Q: A phenylalanine juts from a helix of salmonid profilin, the target, and a 79-residue minibinder is modelled against it.

The target sequence is: MFSPHQQGMALPSLQHYVDRLMFEGQCADCALVNVSTRRVMAATPGGSLEHLTRREIRRILARKREAIQTQGVSLGGLRCALVRDNMVTPGERSMDLRTKHRPSRGVAVRRTRHLLLVLLGNRGISSGFLNHKAYQMAACLRNAGSSQLA

The starting binder is: MSARELWKEFKKQFKEYVKEKLKKSGSSGSISSLSPEELQELFFEFFSIFYRKLRKRRIKNLRKIYKFFLKNFKDVLLQ

Predicted starting complex, target first:
């Protein structure tokens, strides 16, 4: 069990990381989800991803991937087509998707030990770019914040 | 309250926040002496604090205000 006294450390909040990513201007939306509780811990205010449901998150995190492959994926009410699923692949733990509603936008999902990162790209942003940004964000969070999920 | 009014409030409080941070670190520098990177870090620190206050005040159109603040801060960095 994580100690409450870690809350007094002068470390950046999870919302700080969302705001930095949004400031760069390539993403339309971003959310950081606690894997254990399936709660959205930080997200772009007023965006779709702050409304990610526990059911949506459970489907993303499930070890059996049949439901995603046969029934599709919804994220914050945004229907998405799966492009690539590496969530159960050791060393990867990522997914690439695209929204079905036009204009189609890229979505990148990446899991760390404690967090699920969900990024929605602006129009014209490539899936590769979003995948890379998710990777970079995961690395930053791992270095700064994994001990703070208590 | 309009996004412009909130931005004015934010800027005033942000300047005070930066002054307090510099004072506690023992720095004699001012906000104008900070690198863009240093200013950006302090911005996001204070932005999260200020935004939580806005949520408590139940301000409408928070997404629009959020985008307005980020755009205006980019303008600050570009001068």
């Amino acid at each position: 069990m994580f100690s409450p006294h870690q809350q007094g450390m002068a470390l950046p909040s999870l919302q700080h990381y969302v705001d930095r990513l949004m400031f760069e201007g390539q993403c339309a939306d971003c959310a950081l989800v606690n894997v254990s509780t399936r709660r959205v811990m930080a997200a772009t205010p007023g965006g779709s991803l702050e409304h990610l449901t526990r059911r949506e998150i459970r489907r993303i995190l499930a070890r059996k991937r049949e439901a995603i492959q046969t029934q599709g994926v919804s994220l914050g009410g945004l229907r998405c087509a799966l492009v690539r699923d590496n969530m159960v692949t050791p060393g990867e733990r990522s997914m690439d998707l695209r929204t079905k509603h036009r204009p189609s936008r890229g979505v990148a999902v990446r899991r760390t030990r404690h967090l699920l990162l969900v990024l929605l790209g602006n129009r014209g942003i490539s899936s590769g770019f979003l995948n890379h940004k998710a990777y970079q964000m995961a690395a930053c969070l791992r270095n700064a914040g994994s001990s703070q999920l208590a | 309250m309009s996004a412009r009014e909130l931005w004015k409030e934010f800027k005033k409080q942000f300047k005070e926040y930066v002054k307090e941070k510099l004072k506690k670190s023992g720095s004699s520098g001012s906000i104008s002496s900070l690198s863009p990177e240093e200013l950006q870090e302090l911005f996001f620190e204070f932005f999260s604090i200020f935004y939580r206050k806005l949520r408590k005040r139940r301000i409408k159109n928070l997404r629009k205000i959020y985008k307005f603040f980020l755009k205006n801060f980019k303008d600050v960095l570009l001068q």

How do they meet?

A: The binder's second and third helices surround that residue, profilin's Phe23, and extend past its Asp19 to the loop holding its Pro45. Every structure and outcome here is computed, and none is measured. Each trial is compared with the best design so far, called the reference.

Q: Is the Q40M/F44H variant better, worse or the same as the starting reference?

A: Worse, by prediction, so it is dropped. On the binder's second helix, Met40 keeps Gln40's contact with profilin's Phe23. Phe44 lies across the target's His16, Asp19, Arg20 and Phe23, whereas His44 touches only Asp19, with a hydrogen bond. The binder shifts and loses salt bridges to profilin's Arg20 and Glu50. The smaller, polar ring may cover this patch poorly, though the changes are not separated.

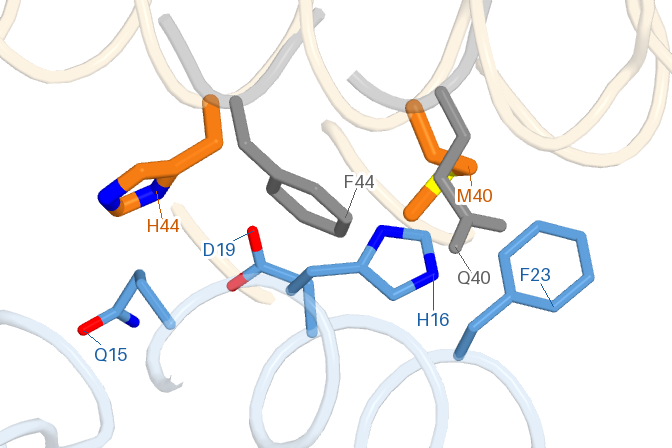
Q40M/F44H near profilin's Gln15, His16, Asp19 and Phe23, with the old binder laid onto the new pose, old side chains gray, new ones orange and target residues blue. The close-ups each come from a single predicted structure, whose polar contacts are dashed; the text goes by what most predictions agree on, which may be fewer bonds.

Q: Evaluate I59P: better binder, worse binder or equivalent?

A: A better binder in the prediction, and the new reference. Neither side chain at this binder loop position steadily touches the target, but nearby Leu62 gains contact with profilin's Pro45. Proline restricts the backbone, which may help position the third helix.

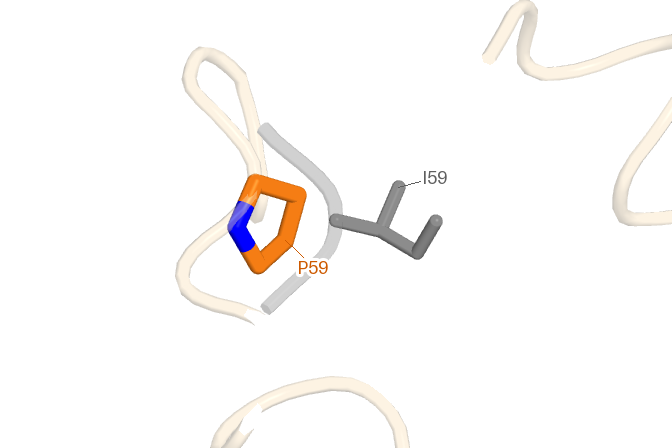
I59P, with no target residue near enough to draw.

Q: Determine whether binding rises after Y66R/F73N/K74W.

A: No, predicted binding falls sharply, and the reference stays. On the binder's third helix, Tyr66 hydrogen-bonds to profilin's Asp19 and nestles against its Met22, Thr44 and Pro45. The binder's Phe73 and Lys74 both touch the target's Phe23. The variant cannot be placed reliably, which suggests that some of these contacts matter without showing which.

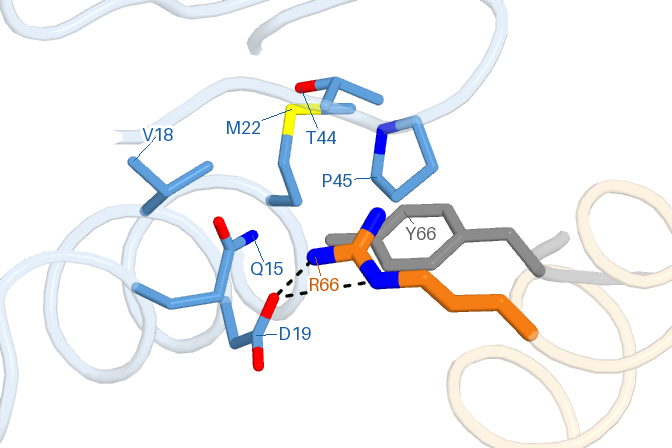
Y66R with profilin's Gln15, Val18, Asp19, Met22, Thr44 and Pro45.

Q: Is R55K/Y66R better, worse or the same as the reference?

A: Far worse, as computed, and it is discarded. In the reference, Arg55 on the second helix forms a salt bridge with profilin's Glu50. The variant again has no trustworthy placement. Y66R is common to both trials, so a flexible, charged chain may be a poor substitute for the ring, although it is not tried alone.

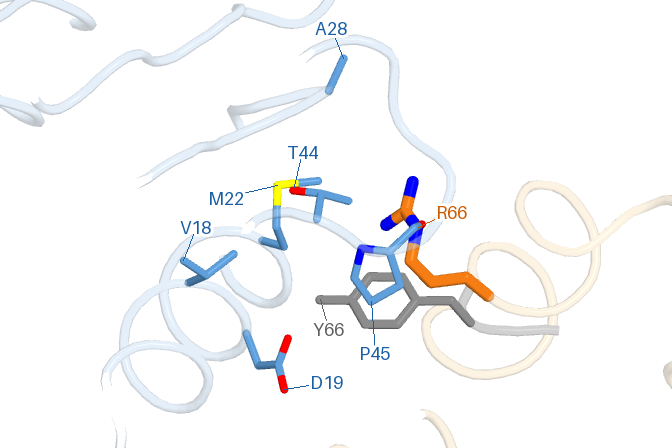
Y66R with profilin's Val18, Asp19, Met22, Ala28, Thr44 and Pro45.

Q: Evaluate S25A: better, worse or equivalent?

A: Equivalent in predicted binding, so it is not adopted here. Position 25 on the binder's first helix has no lasting target contact as either serine or alanine.

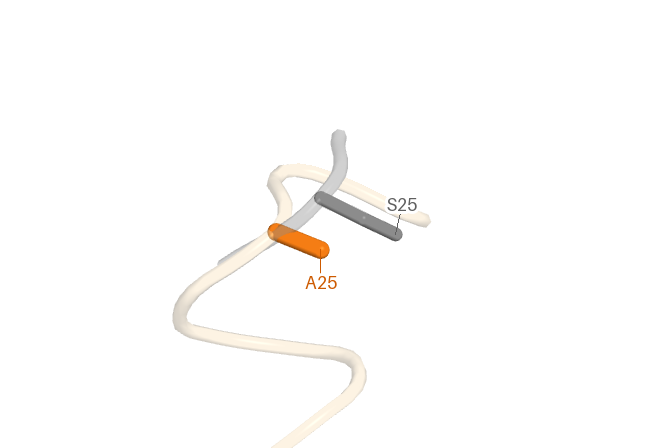
S25A, with no target residue within drawing range.

Q: Does binding rise after Q40L/L62R?

A: No, it is predicted to stay about flat, and the reference holds. The binder's Leu40 touches profilin's Phe23, as glutamine does. On the third helix, Arg62 keeps leucine's contact with the target's Pro45, reaches Gly46 and forms a salt bridge with Glu50. The binder's Arg55 loses its own bridge to that glutamate, so gain and loss may cancel.

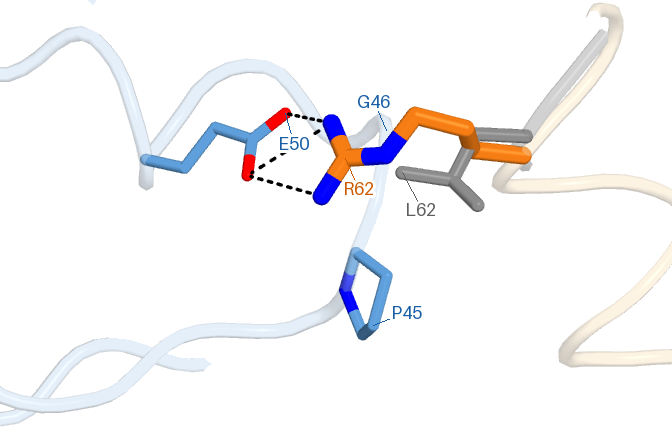
L62R with profilin's Pro45, Gly46 and Glu50.

Q: Is E45R/R63K better, worse or the same?

A: Better, by prediction, and both changes enter the reference. On the second helix, Glu45 only grazes profilin's Met9 and His16, while Arg45 lies against its Met9 and Pro12 and hydrogen-bonds to its Ala10 backbone. On the third helix, Lys63 keeps arginine's contact with the target's Gly46 but here lacks the hydrogen bond to its Ala28 backbone. Arginine's reach from position 45 could explain the gain, but neither change is isolated.

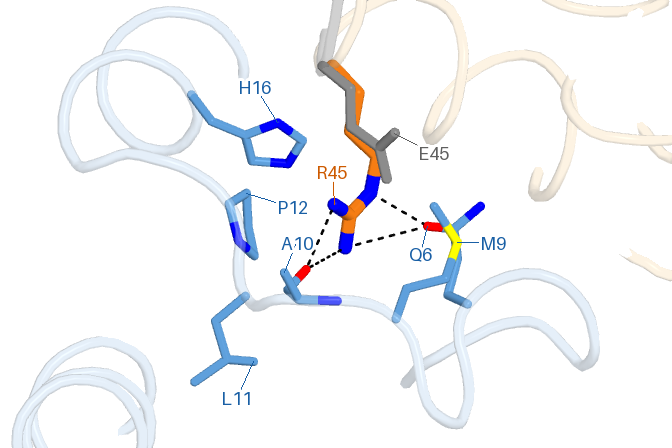
E45R with profilin's Gln6, Met9, Ala10, Leu11, Pro12 and His16.

Q: Evaluate S2T/S25A against this reference.

A: A roughly equivalent binder is expected, so the pair is set aside. Neither position 2, in the binder's opening loop, nor position 25 holds a steady target contact before or after.

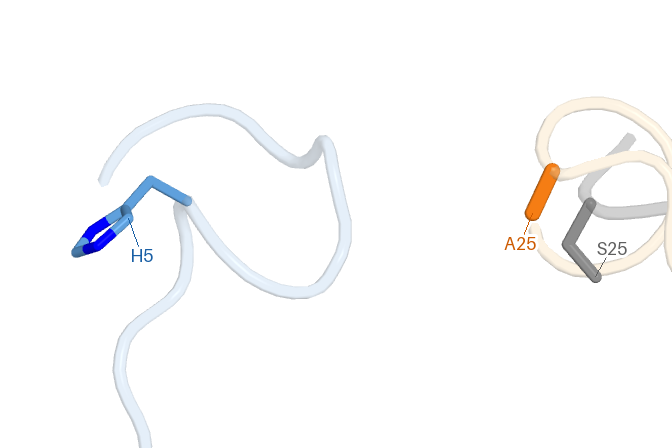
S25A with profilin's His5.

Q: Determine whether binding rises after S2T/Q40L.

A: No, computed binding falls, and neither change is kept. Binder position 2 still has no steady contact. Gln40 only brushes profilin's Arg20 and Phe23 in this reference, while Leu40 settles against Phe23. These contacts do not explain the decline.

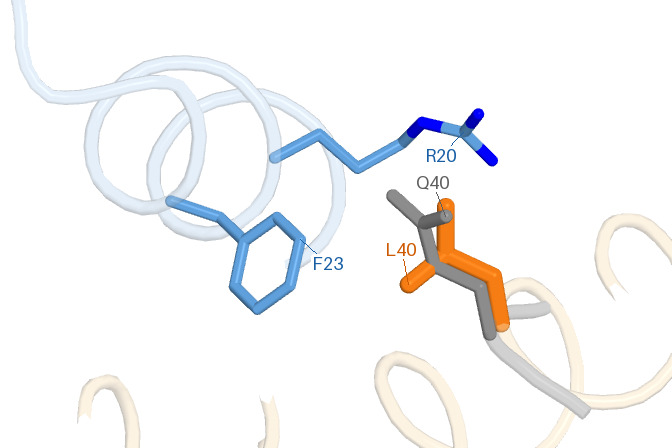
Q40L with profilin's Arg20 and Phe23.

Q: Is S25A/Y51M/L62R better, worse or the same as the reference?

A: Far better, as predicted, and all three changes carry forward. The binder's Ala25 now grazes profilin's Pro4, and Met51 on the second helix takes over tyrosine's contact with the target's Pro45. Leu62 has no steady contact in the outgoing reference, but Arg62 touches that proline and pairs with profilin's Glu50, this time with the binder's Arg55 bridge intact. Sharing the glutamate may help, as may methionine's flexibility, but no single change can be credited.

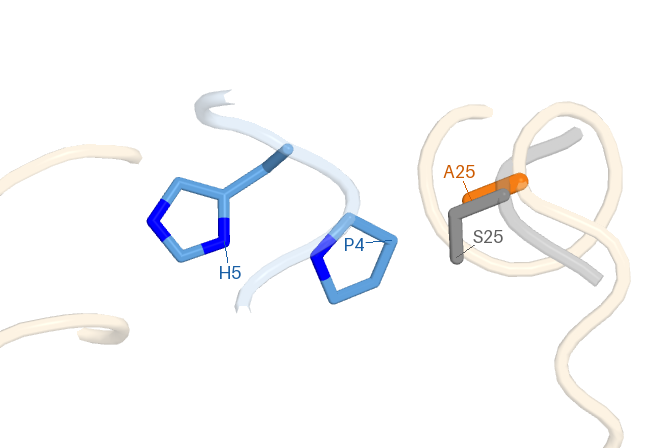
S25A with profilin's Pro4 and His5.

Q: Evaluate F47R/R55N: better binder, worse binder or equivalent?

A: A far worse binder in the prediction, so the reference stands. On its second helix, Phe47 rests against profilin's Asp19 and Arg55 pairs with the target's Glu50. No dependable arrangement emerges for the variant. Losing the ring, the salt bridge or both could be responsible.

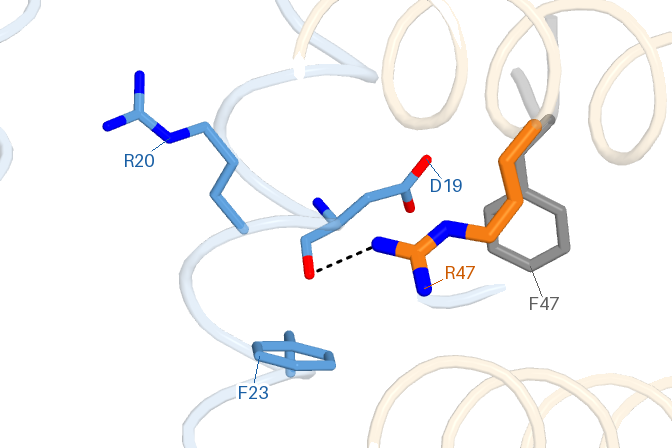
F47R with profilin's Asp19, Arg20 and Phe23.

Q: Does binding rise after Q40L/R57E?

A: No, predicted binding falls steeply, and the pair is rejected. Leu40 again firms up glutamine's faint contact with profilin's Phe23, and position 57 on the binder's second helix has no steady contact either way. The binder even gains contacts with the target's Phe2, Pro4 and Gln7, so the contacts leave the fall unexplained. The charge reversal might unsettle the binder itself.

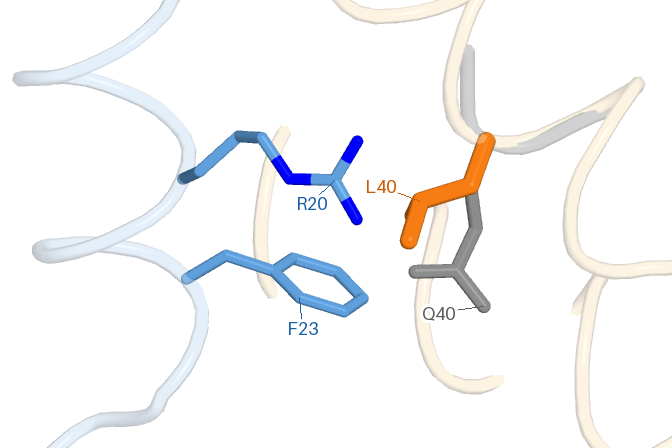
Q40L beside the target's Arg20 and Phe23.

Q: Is K63L better, worse or the same?

A: About the same, as modelled, and lysine stays. In the current reference, Lys63 hydrogen-bonds to profilin's Ala28 backbone and lies against its Gly46 and Gly47. Leucine keeps only the glycine contacts, suggesting that the hydrogen bond adds little.

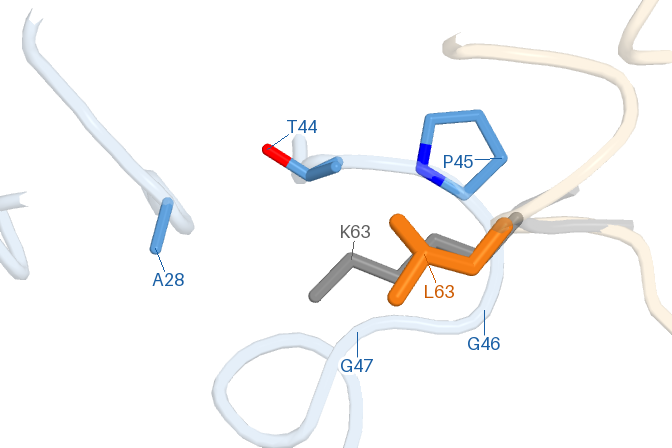
K63L with profilin's Ala28, Thr44, Pro45, Gly46 and Gly47.

Q: Evaluate F44L: better, worse or equivalent?

A: A worse binder is predicted, so Phe44 remains. Leucine still touches profilin's Asp19, Arg20 and Phe23 but misses its His16, and the binder's Gln40 settling against Phe23 does not make up for it. This single change suggests that the patch suits a broad aromatic ring better than a smaller hydrophobic group.

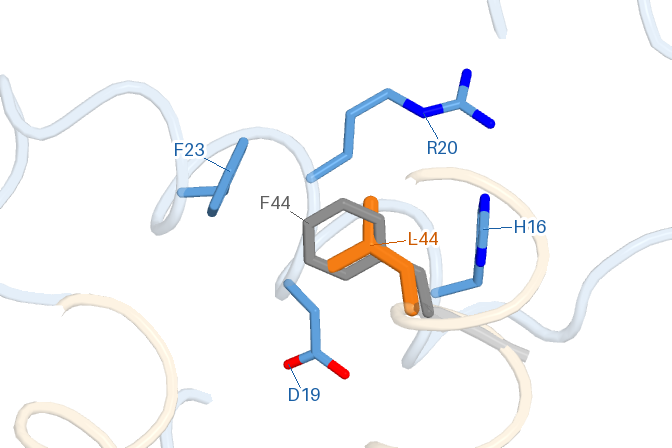
F44L with profilin's His16, Asp19, Arg20 and Phe23.

Q: Determine whether binding rises after K74E.

A: No, it is computed to fall a long way, and Lys74 is retained. This third-helix lysine lies along profilin's Phe23 and hydrogen-bonds to its backbone, while glutamate makes no steady contact. The binder's Leu77 also loses Phe23, and its Phe44 loses the target's His16. Glutamate's charged side chain cannot donate that hydrogen bond, and profilin's neighbouring Glu24 may repel it.

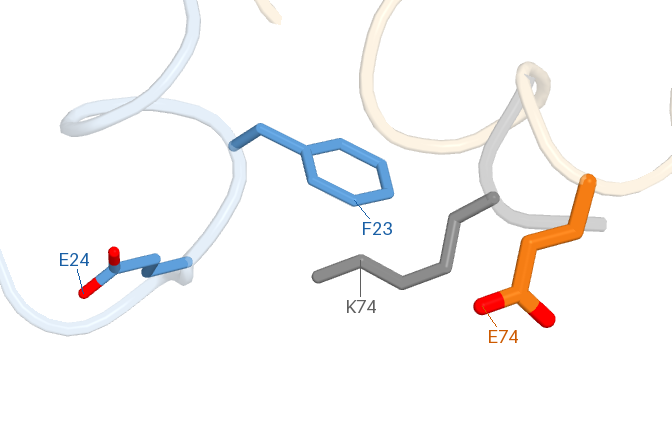
K74E with profilin's Phe23 and Glu24.

Q: Is L42M/F44Y/R45Q better, worse or the same as the reference?

A: Worse, by prediction, so these second-helix changes are dropped. Met42 loses leucine's contact with profilin's His5. Tyr44 keeps the target's His16, Asp19 and Arg20 but loses Phe23. Gln45 gives up arginine's hold on the target's Met9 to Pro12 loop and meets His16 instead, with a hydrogen bond from its own backbone. The binder's Arg62 gains profilin's Gly46. The losses plausibly outweigh the gains, but their shares are unknown.

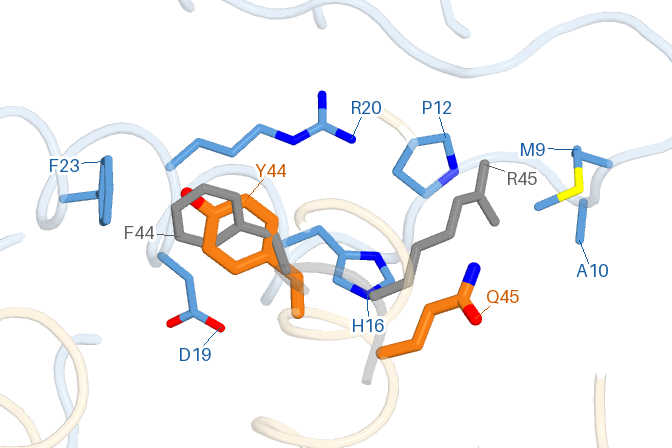
F44Y/R45Q with profilin's Met9, Ala10, Pro12, His16, Asp19, Arg20 and Phe23.

Q: Which design is best overall?

A: The one carrying S25A/E45R/Y51M/I59P/L62R/R63K. It is predicted to bind far better than the start, with a confidently modelled interface.

Its sequence is: MSARELWKEFKKQFKEYVKEKLKKAGSSGSISSLSPEELQELFFRFFSIFMRKLRKRRPKNRKKIYKFFLKNFKDVLLQ

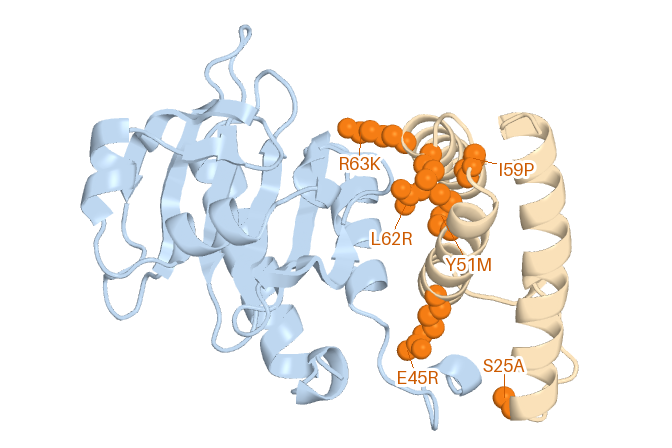
The whole final complex, with profilin pale blue, the binder pale orange and side chains that differ from the start as orange spheres.

Q: What does this target want from a binder?

A: The predictions favor a largely hydrophobic cradle around profilin's Phe23, built from the binder's Phe44, Leu70, Phe73 and Leu77, with Lys74 adding a hydrogen bond to the target's backbone. Beside profilin's Asp19, they favor keeping the binder's aromatic Phe47 and Tyr66, although that evidence comes from combined changes.

Around this core, the favored design sets Arg55 and Arg62 against profilin's Glu50, Arg45 along its Met9 to Pro12 loop, and nonpolar Met51 and Leu42 on its Pro45 and His5, respectively. Proline is favored at binder position 59, while position 63 accepts lysine or leucine.

The predictions argue against glutamate at binder position 74 and leucine at 44 and, less directly, against histidine or tyrosine at 44 and arginine at 47 or 66. Extra hydrophobic contact is not enough in itself, since no variant with leucine or methionine at binder position 40 is predicted to bind better.